# Side-chain changes in a minibinder for a lasso peptide B2 protein

An exposed strand edge offers a binder backbone hydrogen bonds, but water can satisfy those too. The chemical problem was to find side chains that made pairing worthwhile on a surface mixing aromatic, aliphatic and charged groups. The target was the lasso peptide biosynthesis B2 protein from Phenylobacterium sp., and the binder had 66 residues. All structures and binding effects were computed, and none was tested experimentally.

Target sequence: MMTPLAARVHGATVGSDLVFLDVARDAYVCLAGAAEAGRLCDGGAQIEIADRALHDTLEQAGLIGEIAIARHMAPLAARELGRLRAPVAPTDVLGGLTMTWASAAARRYQAPFADLIGWAQHRPWGPHDPMAEPCDRAIAVVTRFQRRWPWAVGRGLCLHRAFLLLTLLRQARCDAAWVFGVRTYPFEAHCWLQIGATVLDDPLTRLTAYTPLMTA

Starting binder: MTTRRVTIEDPDAEEEVRLTVRKERVNGFTILIIRNAPGYRLPSPEALASLVADGELVEIVIRRRR

Predicted structure:
């Protein structure tokens, strides 16, 4: 009936497919055409299984567990980042520190995926606030980031780019949610940053193609 | 043991990219296990399932068509 996903496993129903992200294995697991046999519920924390064969399959694949762990999903992306309304005088010190920290963060990007997610989840804030709005400090960080690192058109770069920007936001004491989504026609995984329902560094129209499955 | 390599040409690819797909068939379900997938466009699950044999691990190389 209702069965929890394993602790480091996240999932979503995408069209007729079930898609899981296994953080510990750094792998996406897709069960093609399985959506009629099971449905992700409770923000992806549990799966409603109608078919004993599906249950046994998920158990054999290590995708289900015994203990339900709450999953907090960012709200659906609804807005793009606004522009600064008043001048914010970014300091030259912040600009220089931003470049130094970006270089250090790039070296950390080579860490195993599970370590990056663990770092993202180890936050000095409470749960992400779904009603949060970007403050001027966050807008300034993103604006500066985009000027110094123009939008890179590289399909393999979304993880690296999001990680760098999240690092810079945390240096500025701004909390942001790291969202992972997937599509299946064609198959593609993408990740991005949100504050509340505001997407920081992606056009909103791009994100409509993806089904979110994990928020860190 | 030799992992088969399949090349997919993508006119939008900027550099050569390598990832792996394993297909398993368990209890009537087709399972695709895809590593190093973030940010890469792959064929649909149905197409991937046709590309990879049951129990096979395949290295997929995505490269720009020239």
């Amino acid at each position: 009936m209702m069965t929890p996903l394993a602790a480091r496993v996240h999932g979503a129903t995408v069209g007729s497919d079930l898609v899981f992200l296994d953080v510990a294995r750094d792998a996406y697991v897709c069960l093609a055409g399985a959506a009629e046999a099971g449905r992700l519920c409770d923000g992806g924390a549990q799966i409603e299984i109608a078919d004993r064969a599906l249950h046994d399959t998920l158990e054999q694949a290590g995708l289900i567990g015994e203990i339900a762990i709450a999953r907090h999903m960012a709200p659906l992306a609804a807005r793009e980042l606004g522009r600064l309304r008043a001048p914010v005088a970014p300091t030259d010190v912040l600009g220089g520190l931003t470049m130094t920290w970006a270089s250090a963060a790039a070296r950390r990007y080579q860490a195993p995926f599970a370590d990056l997610i663990g770092w993202a989840q180890h936050r000095p804030w409470g749960p992400h606030d779904p009603m949060a709005e970007p403050c001027d400090r966050a807008i300034a960080v993103v604006t500066r980031f985009q000027r110094r690192w123009p939008w890179a058109v590289g399909r393999g770069l979304c993880l690296h780019r999001a990680f760098l920007l999240l690092t810079l936001l945390r240096q500025a004491r701004c909390d942001a949610a790291w969202v992972f989504g997937v599509r299946t026609y064609p198959f593609e995984a993408h990740c991005w940053l949100q504050i509340g329902a505001t997407v920081l560094d992606d056009p909103l129209t791009r994100l409509t193609a993806y089904t979110p499955l994990m928020t860190a | 043991m030799t992992t088969r390599r399949v090349t997919i040409e993508d006119p939008d690819a900027e550099e050569e990219v390598r990832l792996t797909v394993r297909k398993e068939r368990v209890n009537g379900f087709t399972i695709l296990i895809i590593r190093n997938a973030p940010g890469y466009r792959l064929p649909s699950p149905e197409a991937l399932a046709s590309l990879v044999a049951d129990g096979e691990l395949v290295e997929i190389v995505i490269r720009r068509r020239r």

In the starting model, the binder's third strand paired with the target backbone at Tyr28, Cys30 and Ala32, and the following loop ran along target Tyr185 to Ala189. Each trial altered the binder and was compared with the reference, the best design so far, which was replaced only when a variant ranked better.

## Trial 1: D12V/L32Q

D12V/L32Q made predicted binding much weaker. Loop position 12 had no steady target contact with either side chain, and Gln32 kept the backbone hydrogen bond that Leu32 made from the third strand to target Cys30. Binder Pro38 gained contact with target Leu159, while binder Arg41 lost its salt bridge to target Glu188. The two changes could not be separated.

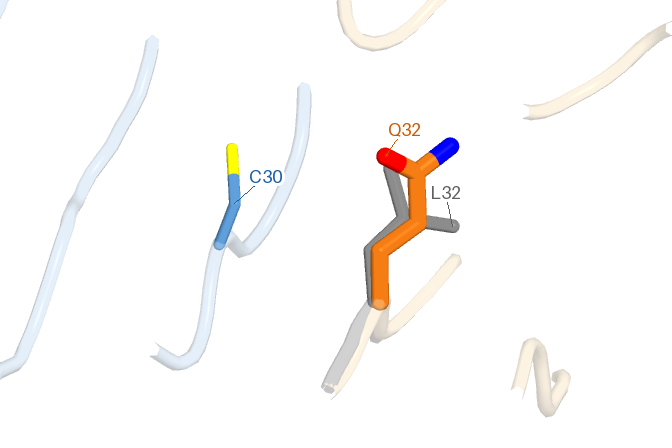
L32Q near target Cys30, with the old side chain gray, the new one orange and target residues blue. Dashes in these pictures mark polar contacts in a single prediction; the discussion ignores those that don't recur across predictions.

## Trial 2: A13D

With A13D, predicted affinity was essentially unchanged. Neither alanine nor aspartate at this loop position steadily touched the target, so the added charge probably faced solvent.

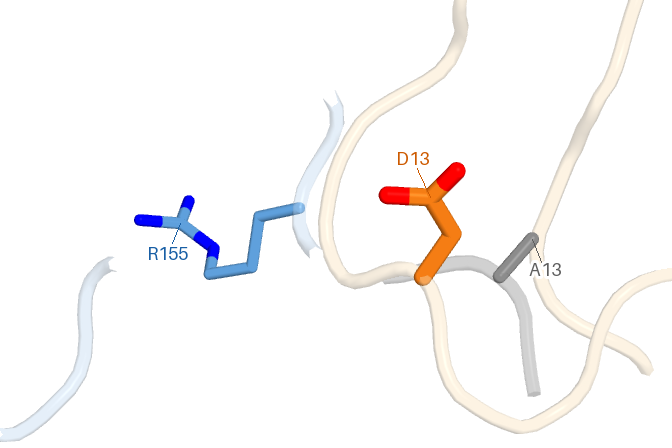
A13D with target Arg155.

## Trial 3: I34Y

I34Y ranked worse. Ile34, in the third strand, made a backbone hydrogen bond to target Tyr28 and rested against target Phe187. Tyrosine kept both and added packing against Tyr28, but its bulk or polar hydroxyl may have cost more than that contact returned.

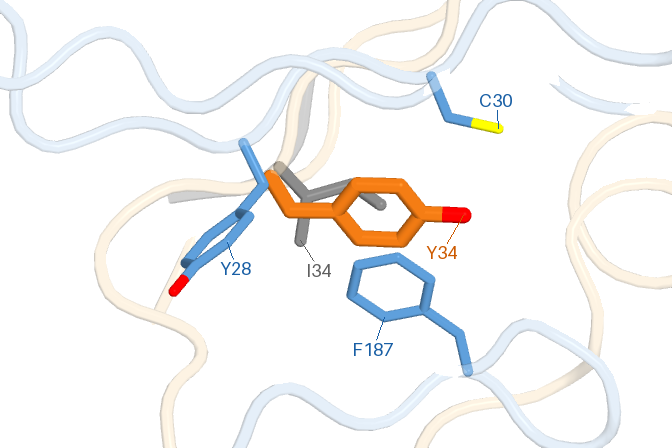
I34Y with target Tyr28, Cys30 and Phe187.

## Trial 4: L42K

L42K lowered predicted affinity. Like the leucine in this loop, lysine hydrogen-bonded to the backbone of target Phe187 and lay against that residue, but the neighboring Arg41 lost its salt bridge to target Glu188. A flexible, charged side chain was probably a poorer cover for the aromatic ring.

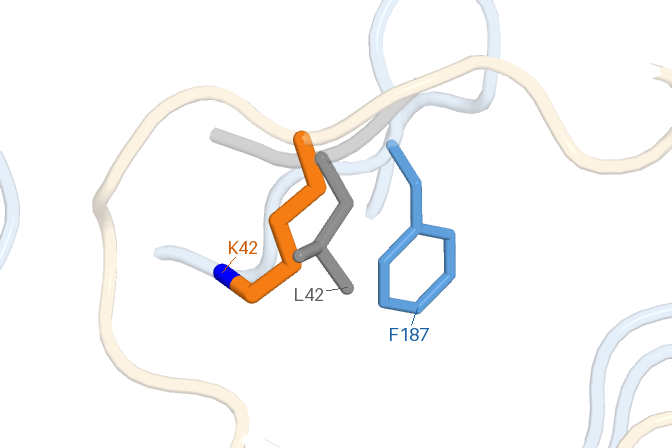
L42K beside target Phe187.

## Trial 5: I34N/S44D

The modelled interaction became much weaker with I34N/S44D. Asn34 preserved the strand pairing but lost isoleucine's contact with target Phe187, while Asp44 stayed against target Tyr185 as serine had. Binder Asn36 gained hydrogen bonds to target Asp26. The lost nonpolar contact was a plausible cause, although the new charge could also have contributed.

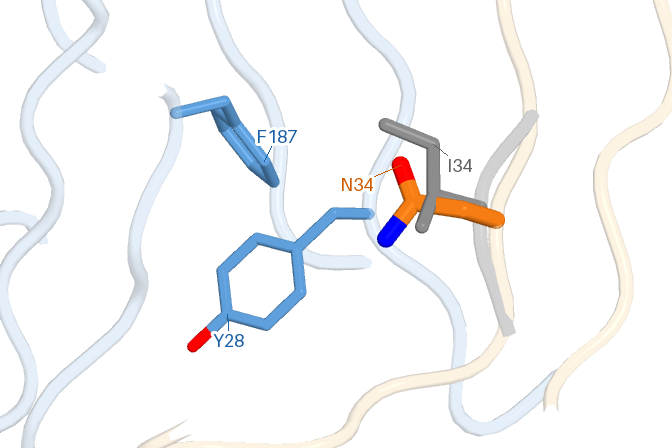
I34N with target Tyr28 and Phe187.

## Trial 6: Y40L/R41N

Y40L/R41N was computed to be unfavorable. Loop residue Tyr40 had only grazed target Phe187 to Ala189, whereas leucine settled against target Leu157. Asn41 exchanged arginine's contact with target Pro186 and salt bridge to Glu188 for a hydrogen bond to target Arg183. The new contacts apparently did not repay the old ones.

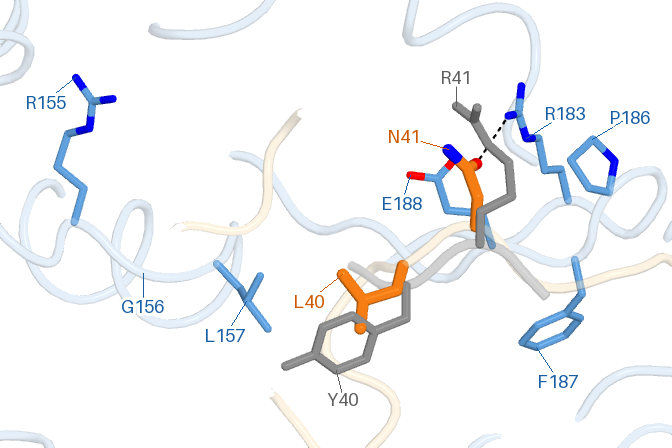
Y40L/R41N with target Leu157, Arg183, Pro186, Phe187 and Glu188.

## Trial 7: S44N

S44N strengthened predicted binding and became the reference. Position 44, just before the binder's first helix, still lay against target Tyr185, and binder Pro45 now reached that tyrosine too. Asparagine often caps helix starts, and it may have seated this one more closely against the ring.

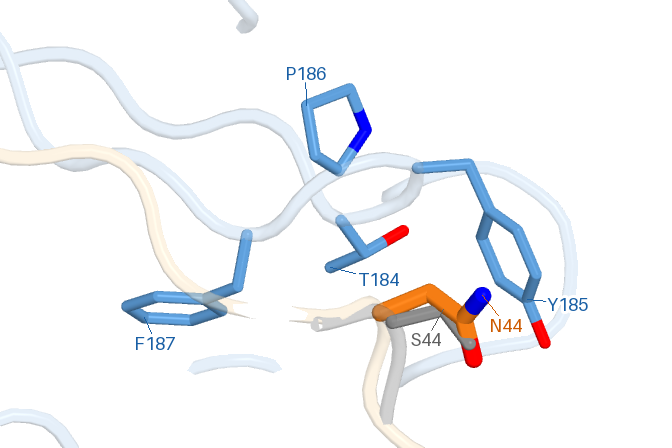
S44N with target Thr184, Tyr185, Pro186 and Phe187.

## Trial 8: L42Q

L42Q ranked far worse. Glutamine retained leucine's backbone bond and contact with target Phe187. Binder Ile33 gained target Val29, but Arg41 lost its salt bridge and Pro45 left target Tyr185. As with lysine, a polar group seemed ill suited to this aromatic neighbor.

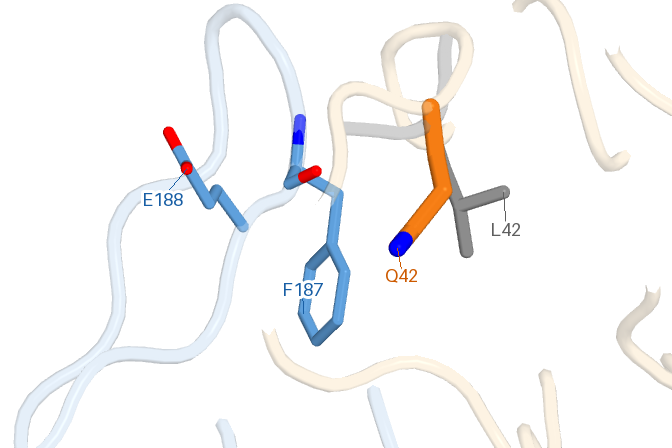
L42Q with target Phe187 and Glu188.

## Trial 9: E16D/P45N

Predicted affinity was much lower with E16D/P45N. Loop position 16 stayed clear of the target. Pro45 had nestled among target Cys30, Thr184 and Tyr185, while asparagine kept only Tyr185 and added a hydrogen bond to target Asp17. The Arg41 salt bridge also disappeared. Losing proline's compact, rigid ring was the likelier cause, though it was not isolated.

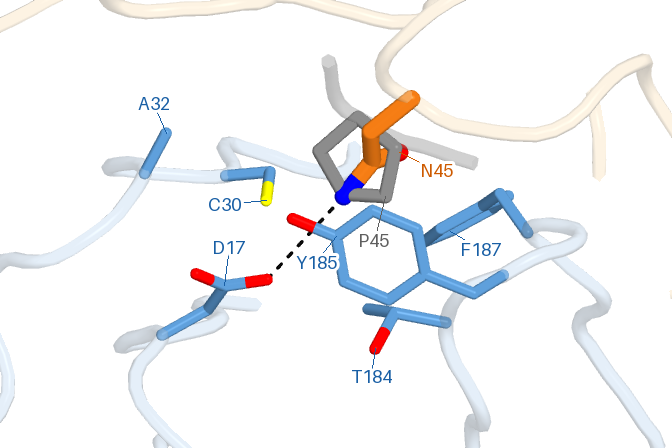
P45N with target Asp17, Cys30, Thr184 and Tyr185.

## Trial 10: L32S/I34L

L32S/I34L was computed to be strongly unfavorable. Both strand positions kept their backbone bonds, and Leu34 still met target Phe187. Binder Glu14 gained a salt bridge to target Arg155, but Arg41 lost target Pro186 and Pro45 lost target Cys30 and Thr184. Either change might have shifted the loop and helix.

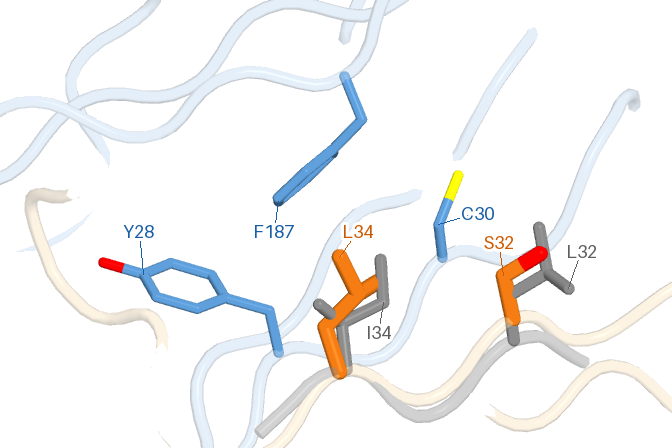
L32S/I34L with target Tyr28, Cys30 and Phe187.

## Trial 11: I34E

I34E ranked far worse. The binder could no longer be placed reliably on the target, so no new contacts could be read. Putting a carboxylate where isoleucine had met target Phe187 would be expected to carry a large desolvation cost.

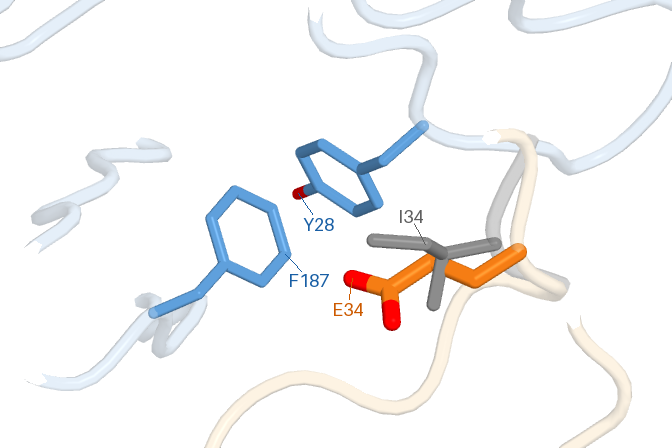
I34E with target Tyr28 and Phe187.

## Trial 12: I34F

I34F left predicted binding about level, and isoleucine was kept. Phenylalanine preserved the strand pairing and touched both target Tyr28 and Phe187. Binder Asn36 gained target Leu21 and Asp26, while Arg35 lost target Arg25 and Ala27, and Pro45 lost Tyr185. Tolerance of this ring suggested that tyrosine's difficulty had been its hydroxyl, although the two were compared with different references.

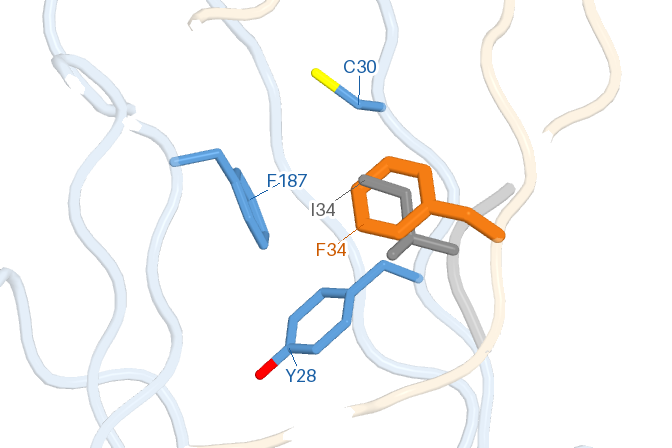
I34F with target Tyr28, Cys30 and Phe187.

## Trial 13: L42H

L42H made the modelled interaction much weaker. Histidine kept leucine's backbone bond and contact with target Phe187, so the contacts did not explain the drop. Together with lysine and glutamine, it suggested a need for a nonpolar side chain here.

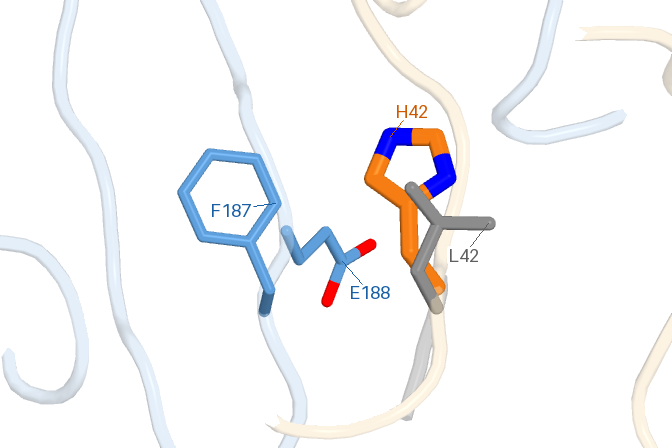
L42H with target Phe187 and Glu188.

## Trial 14: L32E

With L32E, predicted affinity fell sharply. The backbone bond to target Cys30 survived, and binder Asn36 and Pro38 reached target Asp26. However, binder Phe29 lost target Ala37, Gly39 lost its backbone bond to target Ala189, and Arg41 lost target Pro186. Leucine may have supported the binder's shape, which would also fit the glutamine and serine variants.

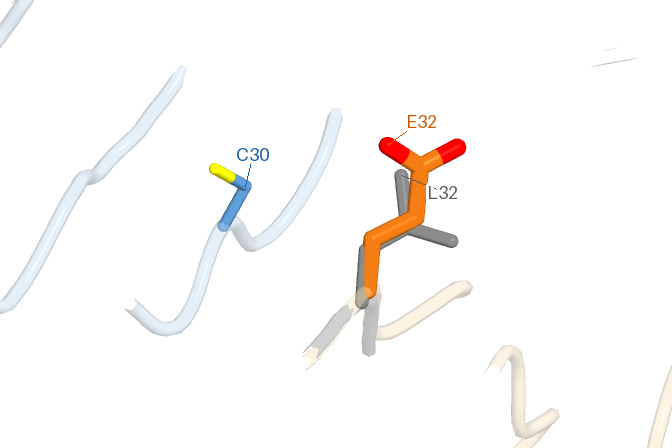
L32E near target Cys30.

## Trial 15: N44G

N44G ranked worse. Asparagine had rested against target Tyr185, whereas glycine only skimmed Thr184 to Phe187. Removing the side chain probably gave up packing and loosened the approach to the helix.

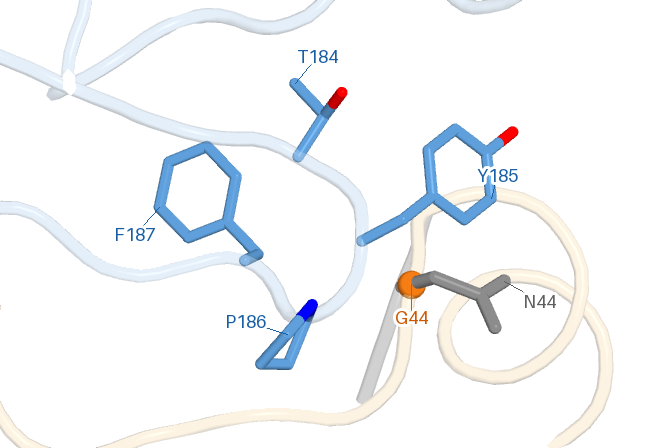
N44G with target Thr184, Tyr185, Pro186 and Phe187.

## Trial 16: E14R

E14R made no clear difference to predicted binding and was not kept. Glutamate in this loop had brushed target Val153 and Gly154, and arginine reached Leu157. Tolerance of a charge reversal suggested a peripheral position.

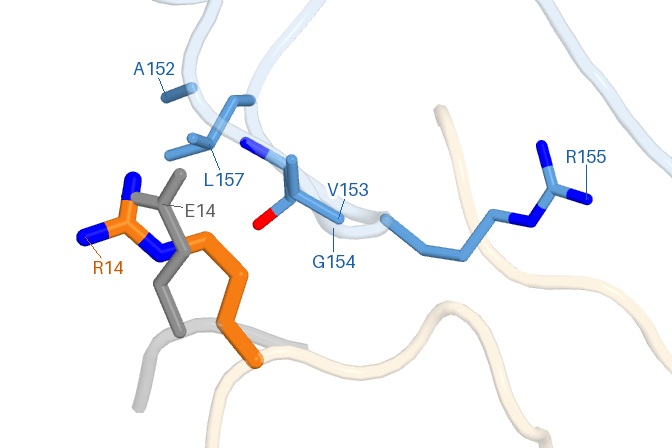
E14R with target Val153, Gly154, Arg155 and Leu157.

## Trial 17: F29W/N44M

Predicted binding was much weaker with F29W/N44M. Strand residue Phe29 had sat among target Ala34, Ala37, Ala53, Leu54 and Thr57. Tryptophan kept these and added Gly33, but binder Thr30 lost its backbone bond to target Ala32. Met44 still touched target Tyr185. The larger ring may have pried the strands apart, though losing asparagine could also have mattered.

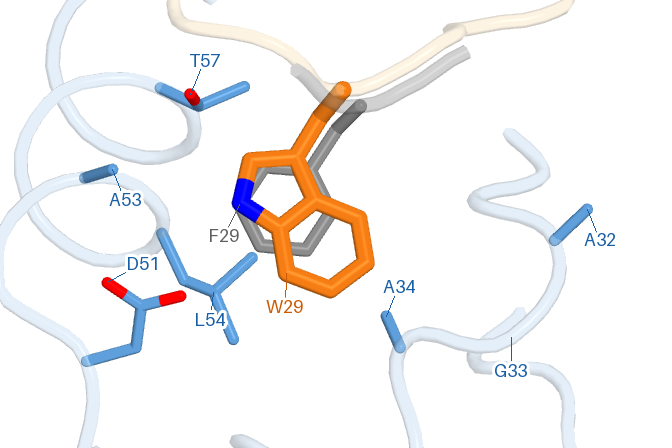
F29W with target Ala32, Gly33, Ala34, Ala53, Leu54 and Thr57.

## Trial 18: P38L/Y40K

P38L/Y40K raised predicted affinity and was carried forward. Loop residue Pro38 had only skirted the target, whereas leucine reached in among target Cys158, Leu159, Phe180, Ala189, His190 and Cys191. Lys40 gave up tyrosine's packing and hydrogen bond with target Gly156 and made only glancing contact. Filling a largely nonpolar pocket was the likely gain, but neither change was tested alone.

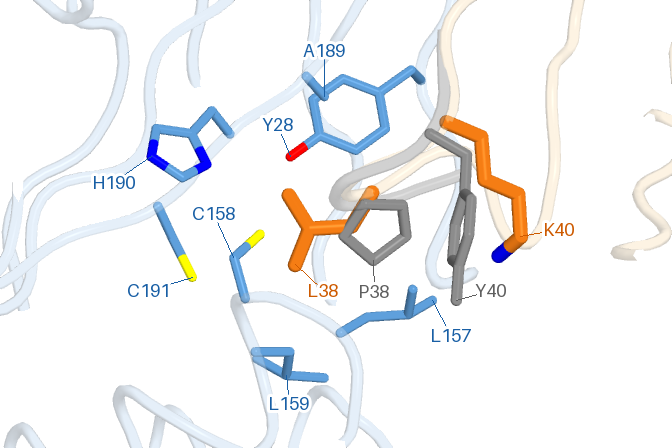
P38L/Y40K with target Leu157, Cys158, Leu159, Ala189, His190 and Cys191.

## The final design

The best design combined S44N with P38L/Y40K. It ranked far better than the start, and its interface was predicted with confidence.

Final binder: MTTRRVTIEDPDAEEEVRLTVRKERVNGFTILIIRNALGKRLPNPEALASLVADGELVEIVIRRRR

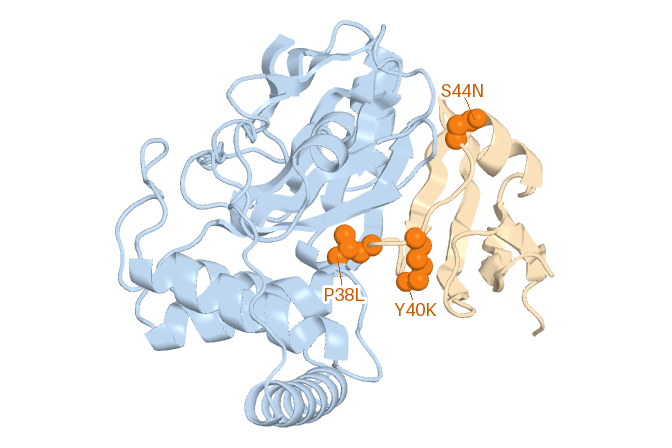
The final complex, with the target pale blue, the binder pale orange and the changed side chains as orange spheres.

## What this target wanted

The predictions favored backbone pairing supported by fitted nonpolar side chains. Binder Thr30, Leu32 and Ile34 paired with target Ala32, Cys30 and Tyr28, while binder Gly39 and Leu42 bonded to target Ala189 and Phe187. Target Phe187 was best served by isoleucine or phenylalanine at binder position 34 and leucine at 42. Asparagine was preferred at 44, beside target Tyr185. On the evidence of paired changes only, the models also favored leucine at 38 for the pocket around target Leu159 and Phe180, proline at 45, and phenylalanine over tryptophan at 29.

Binder positions 13 and 14 tolerated changes of charge, and the Arg41 salt bridge was absent from the final model, so it appeared dispensable. The predictions argued against polar or charged side chains at 32, 34 and 42, even where backbone bonds survived, and against glycine at 44.